Side chain changes in a minibinder against a DUF1330 protein

The target is a DUF1330 domain-containing protein from Alphaproteobacteria.

Target sequence: MNTIDLDIANRVECILETWGTTGNGMPSEKTWQIIAGTSQDQRLTLVNFFKFRDRAAYPASYTEGDTDISGEEAFQRYAKISMPSLEQVGGRFLMVAPFCKTFIGADQDWDLVAIGSYPSQTALLALFELEEYRKAYVHRVAACAEQTVSLCLG

Starting binder sequence: MRRELQAIDFDPESPSQTDDEQERQLREVADQFVDEADEEGLSLQELQAAVVEYLAERGMSETYAGFSLLLQVRAKYQARRA

Computed backbone of the complex, before any changes:
């Protein structure tokens, strides 16, 4: 067990405190510790599967815009901020495409797949440190009936 | 003529971000796609296939602008059925 860089550990702690909620579409603390333990040369890839709601489900505390919209419209609000944010931190999208069919295994029902690549753990931390990204995340939560995000090394 | 779209000056070698003019062009093309879908009674699946083909023909399948167009078309399609 190597010592995690003090800067990385502090940044993870700040992210956990700033985001203020767990289990609401956010990675677990255990997942953050795995990310913090990766080397700065380790590329990370997130494979996102989304199932959108028919109608967005905004919290009652959200008052900054029209909430009587579809899940896909809410997701577009998120994407308008998140796509530039990912590029800003040095990441890039490898794919954004409609889900068609489970190729092998038990049938799954998704709407969209997005694959994002990050050159390192620090790029991924930087994404979650952007205030604009954090504020836009409410749209992703409101949009999604279900989501699964797999973390891959390389 | 269903697939005839207004020409948009996309640079497939463009950096990861788009400027304001490119954003306007993307919105215009997205509107044209959804207008065509309304006129022809296309399903979302048929519309998505048309967008994917449009992007492939222009070398935009793996670009920021291409991904943005797909998401905008999907959102606008749903909005008109609200």
């Amino acid at each position: 067990m190597n010592t995690i860089d003090l800067d990385i550990a502090n940044r993870v702690e700040c992210i956990l405190e700033t985001w203020g909620t767990t289990g609401n579409g956010m990675p677990s603390e255990k997942t953050w510790q795995i990310i913090a333990g990766t080397s700065q040369d380790q590329r990370l890839t997130l494979v996102n599967f989304f199932k959108f709601r028919d109608r967005a489900a905004y919290p009652a505390s959200y008052t900054e815009g029209d909430t009587d919209i579809s899940g896909e419209e809410a997701f577009q609000r998120y994407a308008k901020i998140s796509m530039p944010s990912l590029e800003q931190v040095g990441g890039r999208f490898l794919m954004v495409a409609p889900f068609c069919k489970t190729f092998i295994g038990a049938d799954q029902d998704w709407d969209l797949v997005a694959i994002g690549s990050y050159p390192s753990q620090t790029a991924l931390l930087a994404l979650f440190e952007l205030e604009e990204y954090r504020k836009a995340y409410v749209h992703r939560v409101a949009a999604c009936a279900e989501q699964t995000v797999s973390l891959c090394l390389g | 003529m269903r697939r005839e779209l207004q020409a948009i000056d996309f640079d497939p070698e463009s950096p990861s971000q788009t400027d304001d003019e490119q954003e306007r062009q993307l919105r215009e093309v997205a509107d044209q796609f959804v207008d065509e879908a309304d006129e022809e009674g296309l399903s979302l699946q048929e519309l998505q296939a048309a967008v994917v083909e449009y992007l492939a023909e222009r070398g935009m399948s793996e670009t920021y602008a291409g991904f943005s167009l797909l998401l905008q078309v999907r959102a606008k399609y749903q909005a008109r059925r609200a």

All structures and binding outcomes here are computed predictions, not measurements.

1. The takeaway for R74E is that predicted binding deteriorates relative to the starting design, our baseline. Arg74, in binder helix 3, lies against target Glu72 and Leu112 and forms a salt bridge with Glu72. Glutamate cannot supply the positive half of that pair, which probably explains the loss, though the variant cannot be placed reliably on the target.

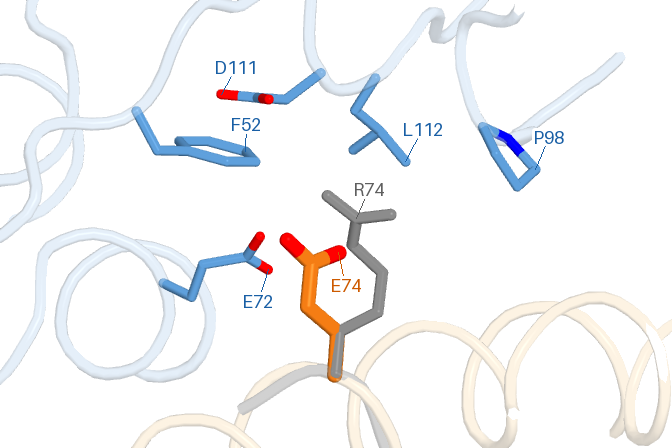
R74E overlaid on the baseline pose near target Glu72 and Leu112, with the old side chain gray, the new one orange and target residues blue. Throughout, dashed lines are the polar contacts of just the one model drawn; only those that persist from model to model count as bonds in the text.

2. The L71R variant is predicted to bind far less avidly than the baseline. Leu71, also in binder helix 3, rests on target Phe75, Val96 and Leu112. No dependable binding arrangement emerges with arginine, whose charge is presumably costly to bury among these nonpolar side chains.

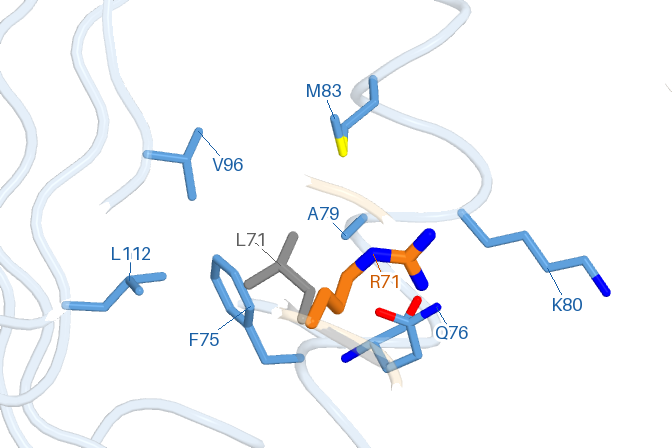
L71R overlaid on the baseline pose near target Phe75, Val96 and Leu112.

3. The binder carrying R74V is predicted to underperform the baseline by a wide margin, and its placement is uncertain. Short, uncharged valine cannot reproduce arginine's salt bridge to target Glu72, and it probably falls short of target Leu112 too.

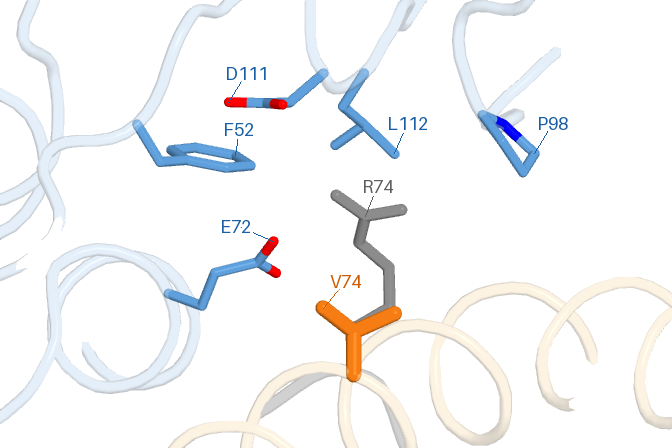
R74V overlaid on the baseline pose near target Glu72 and Leu112.

4. Once F67R is made, the modelled interaction is severely undermined. Phe67 extends from binder helix 3 onto target Met83, Phe93, Met95 and Val96. This hydrophobic patch offers little to compensate a buried charge, which may be why arginine yields no convincing complex.

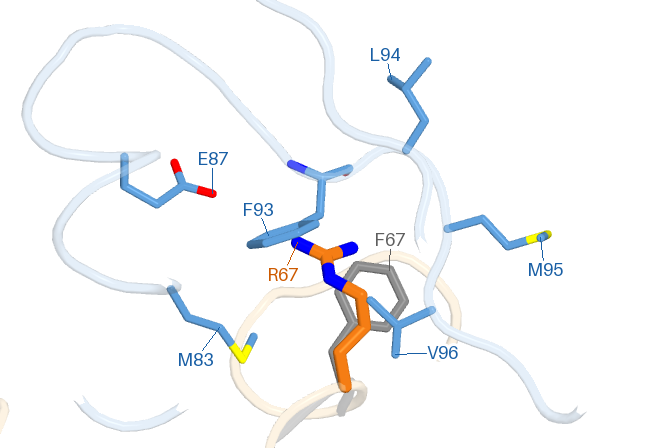
F67R overlaid on the baseline pose near target Met83, Phe93, Met95 and Val96.

5. For L70K, predicted binding deteriorates sharply. Leu70 of binder helix 3 covers target Ala97 and Pro98, while the lysine variant has no trustworthy fit. Neither target side chain can pair with a charged amino group, so a nonpolar partner seems to suit them better.

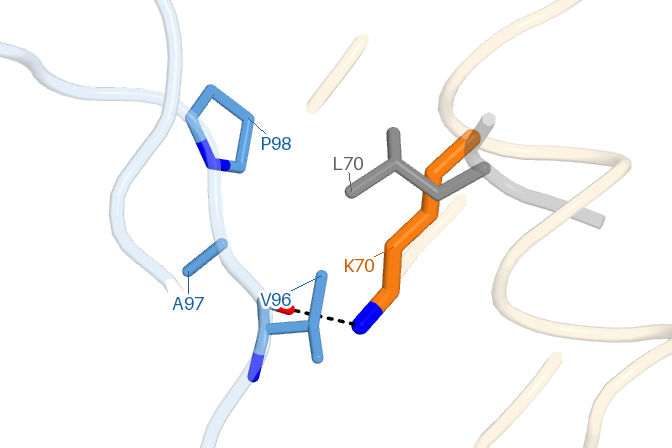
L70K beside target Val96, Ala97 and Pro98.

6. The R74L variant is expected to bind much less avidly than the baseline. Its contacts are uncertain, but leucine cannot replace the salt bridge to target Glu72, however well it might suit target Leu112. Both nonpolar replacements fare worse than glutamate, suggesting that this position favors polarity as well as positive charge.

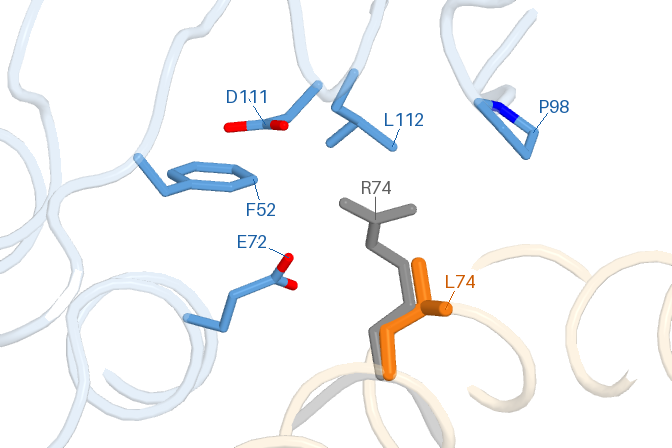
R74L overlaid on the baseline pose near target Glu72 and Leu112.

7. The binder carrying L70I roughly matches the baseline in predicted binding. Where leucine sits against target Ala97 and Pro98, isoleucine only grazes target Val96, Pro98 and Leu112. Binder Val52 gains contact with target Pro98, while binder Arg74 loses target Leu112. These changes may offset one another, and Leu70 stays.

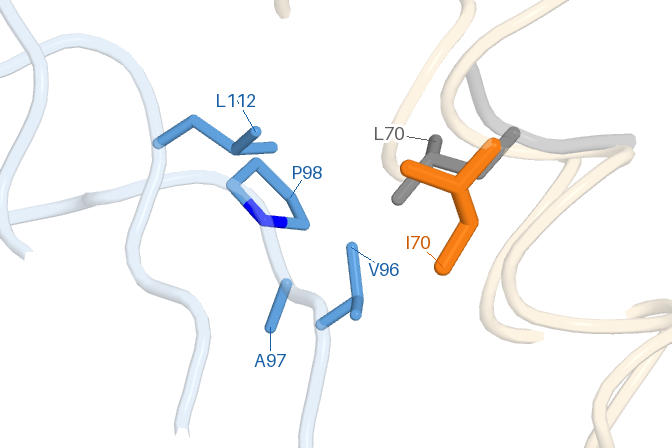
L70I beside target Val96, Ala97, Pro98 and Leu112.

8. Once Q48F is made, the computed interaction is greatly weakened. Gln48, in binder helix 2, leans on target Pro98. Aromatic rings often stack well on proline, yet this variant finds no reliable placement. The rigid ring may fit poorly where a flexible, polar amide is comfortable.

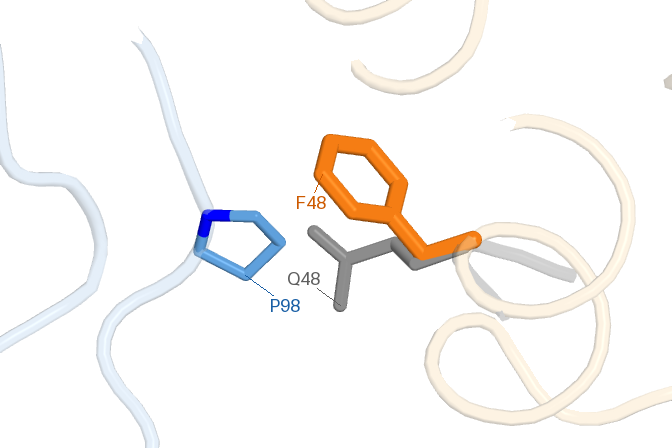
Q48F overlaid on the baseline pose near target Pro98.

9. The takeaway for F67V is that predicted binding improves greatly. Valine keeps phenylalanine's contacts with target Met83 and Val96 but gives up Phe93 and Met95. The binder shifts, bringing its loop residue Glu62 onto that vacated pair and its Val52 onto target Pro98. Meanwhile, binder Leu70 leaves target Ala97, and binder Leu71 leaves target Val96 and Leu112. A smaller side chain that remains hydrophobic appears to let the whole binder settle more favorably. This variant becomes the baseline.

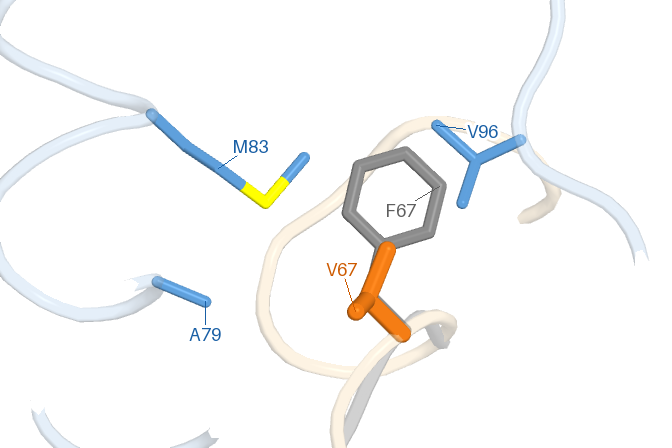
F67V near target Ala79, Met83 and Val96, with the previous binder overlaid on the new pose.

10. The S16Q variant is predicted to bind more avidly than the baseline. Ser16, in a binder loop, has no consistent partner, whereas the longer glutamine reaches target Met83, Pro84 and Glu87. Glu23 in binder helix 1 also gains a salt bridge with target Lys80. The broader interface plausibly explains the gain, and the baseline now carries F67V+S16Q.

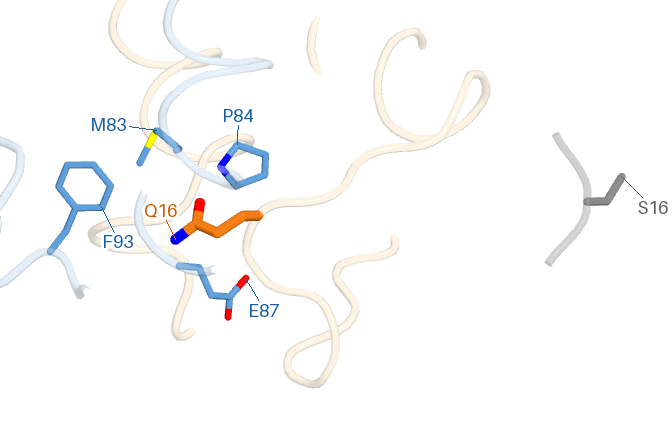
S16Q near target Met83, Pro84 and Glu87, with the previous binder overlaid on the new pose.

11. The binder carrying E62G is expected to underperform the baseline. Binder Glu62 lies along target strand residues Phe93, Leu94 and Met95 and hydrogen bonds to the backbone of Val96. Glycine, lacking a side chain, merely brushes target Met83, Phe93 and Val96, and binder Gln16 loses its contacts. A new hydrogen bond from binder Glu23 to target Gln76 apparently cannot compensate.

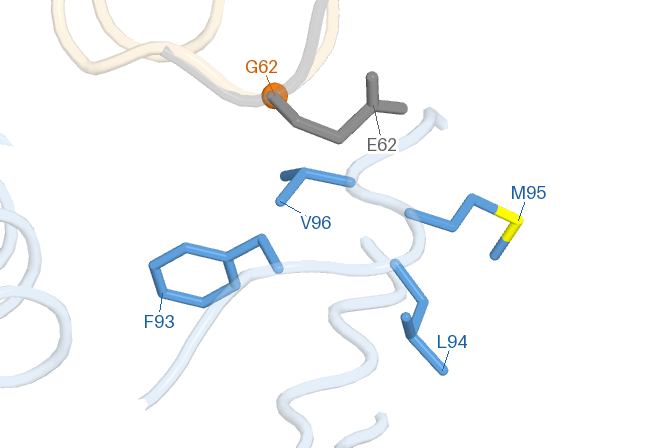
E62G beside target Phe93, Leu94, Met95 and Val96.

12. Once Q22T is made, the predicted interaction is essentially preserved. Neither glutamine nor threonine makes lasting contact with the target from this spot in binder helix 1, consistent with the neutral result. The mutation is not carried forward.

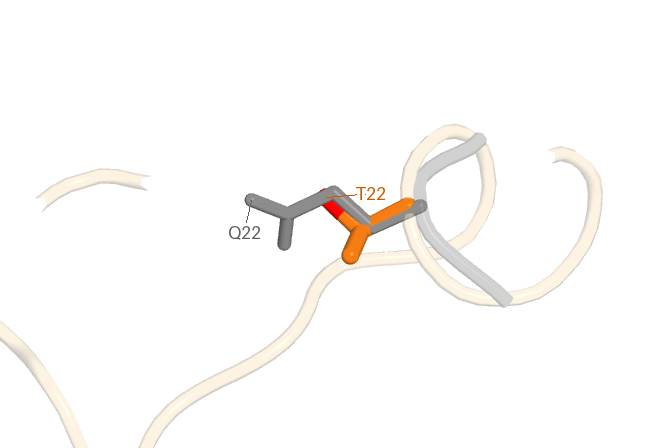
Q22T, with no target residue close enough to draw.

13. For L71Y, computed binding deteriorates steeply. In the current baseline, binder Leu71 nestles among target Phe52, Glu72, Phe75 and Gln76. Tyrosine loses both phenylalanines and meets target Glu72, Glu73 and Gln76, suggesting that its ring is too bulky for the hydrophobic site. Binder Ser68 also loses its hydrogen bond to target Gln76, and binder Ala75 parts from target Glu72.

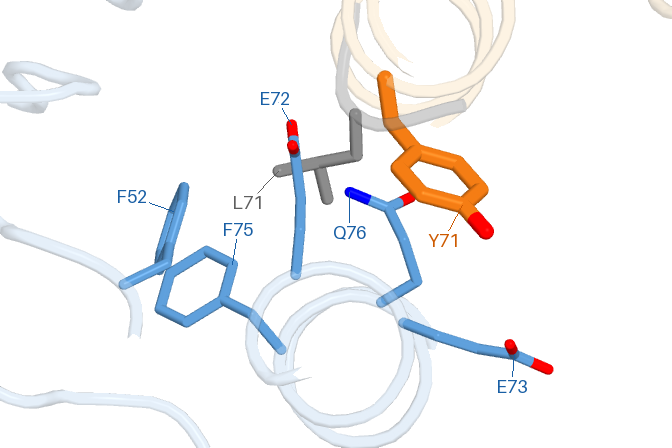
L71Y among target Phe52, Glu72, Glu73, Phe75 and Gln76.

14. The Y64A variant is expected to bind far less avidly than the baseline. Tyr64, in binder helix 3, spreads across Ala79, Lys80 and Met83 on a target helix. Alanine's methyl group hardly reaches them, and binder Gln16 disengages too. The broad ring probably supplies both direct packing and support for the neighboring contacts.

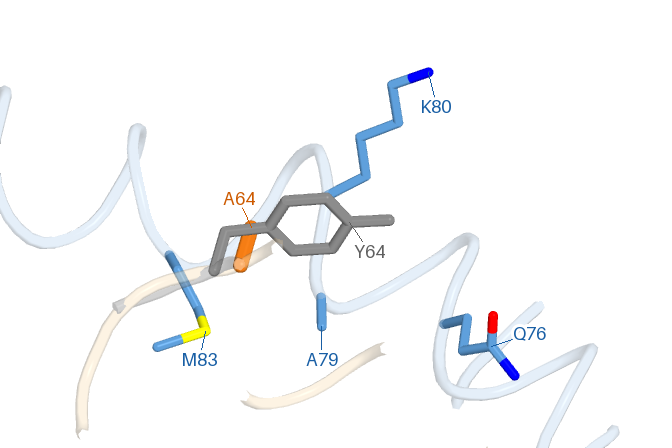
Y64A beside target Ala79, Lys80 and Met83.

15. The binder carrying L71V underperforms the baseline in modelled binding. Valine retains target Phe52, Glu72 and Gln76 but seems too short to reach Phe75. Binder Val67 picks up target Phe75 and binder Gln72 meets target Gln76, but binder Gln16 loses its partners, so the cost may extend beyond the mutated site.

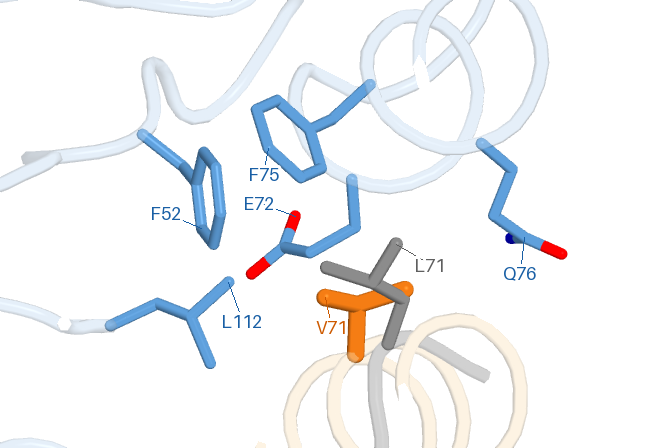
L71V among target Phe52, Glu72, Phe75 and Gln76.

16. Once L71M is made, the interaction is expected to remain about as strong as in the baseline. Flexible, nonpolar methionine keeps leucine's partners, including target Phe75, and adds target Leu112. Binder Val67 trades target Val96 for Phe75, binder Arg74 is no longer near the like-charged target Lys51, and binder Ala75 loses target Glu72. Gains and losses seem to balance, and Leu71 stays.

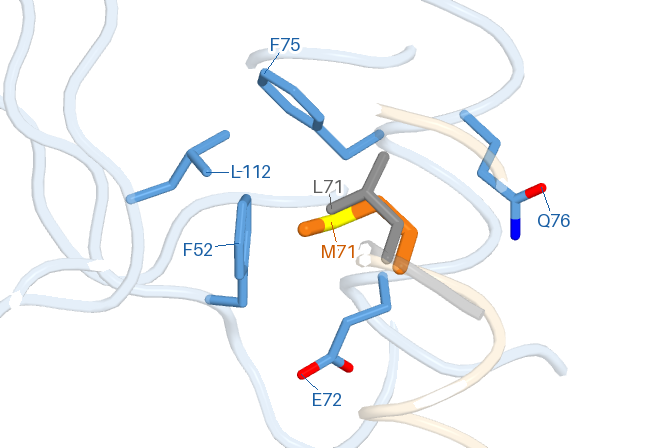
L71M among target Phe52, Phe75 and Leu112.

17. The takeaway for E62F is that predicted binding deteriorates. Like glutamate, phenylalanine contacts target Phe93, Leu94 and Met95, but it only rests against Val96 where glutamate hydrogen bonds to the backbone. Glycine also lacks that bond, which suggests that it matters and that nonpolar contact does not replace it.

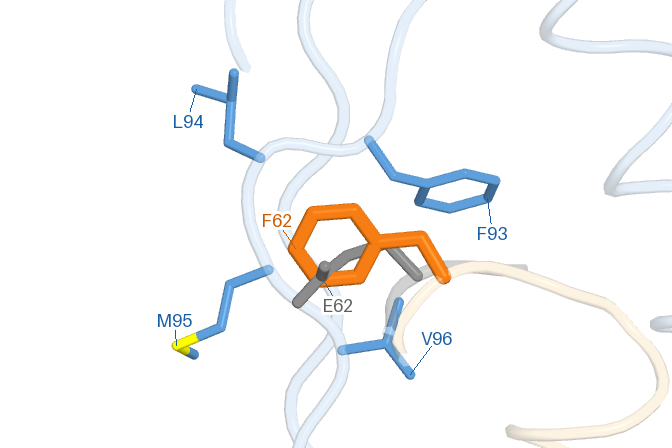
E62F beside target Phe93, Leu94, Met95 and Val96.

18. The Q48E variant is predicted to bind much less avidly than the baseline. Binder Gln48 still contacts target Pro98, but glutamate leaves the complex poorly defined. The two side chains are nearly the same shape, so charge is the probable problem. Together with Q48F, this points to a preference for a neutral, flexible residue.

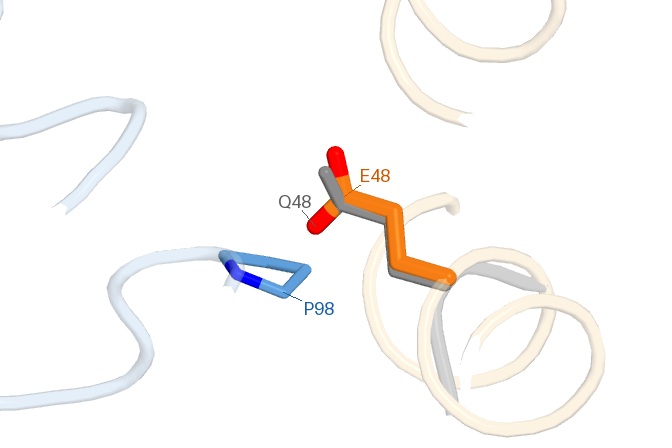
Q48E overlaid on the baseline pose near target Pro98.

19. The binder carrying Q16N is predicted to bind about as well as the baseline. Asparagine keeps glutamine's contacts with target Met83 and Pro84 and exchanges packing against target Glu87 for a hydrogen bond. Either amide appears to serve this loop, and Gln16 is retained.

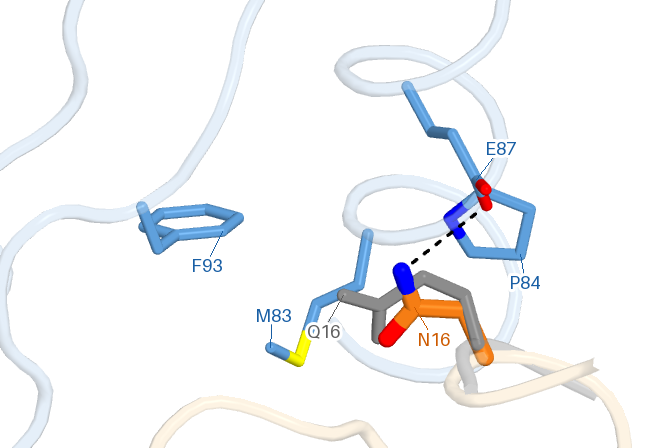
Q16N beside target Met83, Pro84 and Glu87.

The best design overall carries F67V+S16Q. It is predicted to bind far better than the starting design, with a confidently modelled interface.

Final binder sequence: MRRELQAIDFDPESPQQTDDEQERQLREVADQFVDEADEEGLSLQELQAAVVEYLAERGMSETYAGVSLLLQVRAKYQARRA

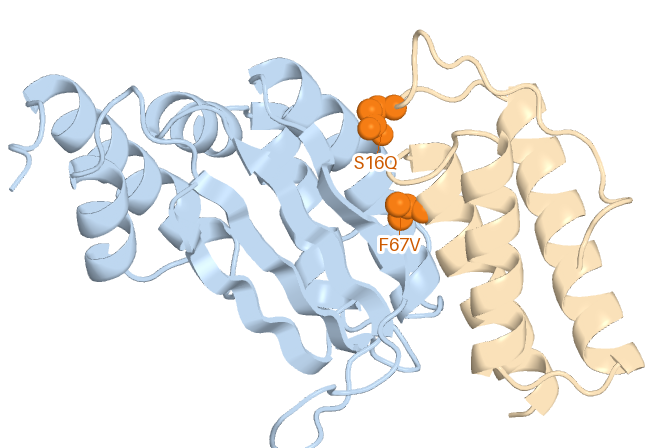
The final complex, with the target pale blue, the binder pale orange and the side chains introduced by F67V+S16Q as orange spheres.

Against this target, the predictions favor an interface built around binder helix 3, with nonpolar side chains of the appropriate size. Position 64 favors a broad ring over target Ala79, Lys80 and Met83, while position 67 favors compact valine against target Met83 and Val96. Position 70 accepts leucine or isoleucine near target Pro98, and position 71 accepts leucine or methionine reaching target Phe52 and Phe75. Arginine suits position 74, forming salt bridges with target Glu72 and Asp111 in the final model.

Around that helix, the predictions favor polar binder residues: glutamine at 48 against target Pro98, glutamate at 62 bonding to the backbone of target Val96, and either amide at 16 beside target Met83, Pro84 and Glu87. They argue against positive charge at binder positions 67, 70 and 71, tyrosine or valine at 71, alanine at 64, phenylalanine or glutamate at 48, and replacements that sacrifice the hydrogen bond at 62 or the positive charge at 74.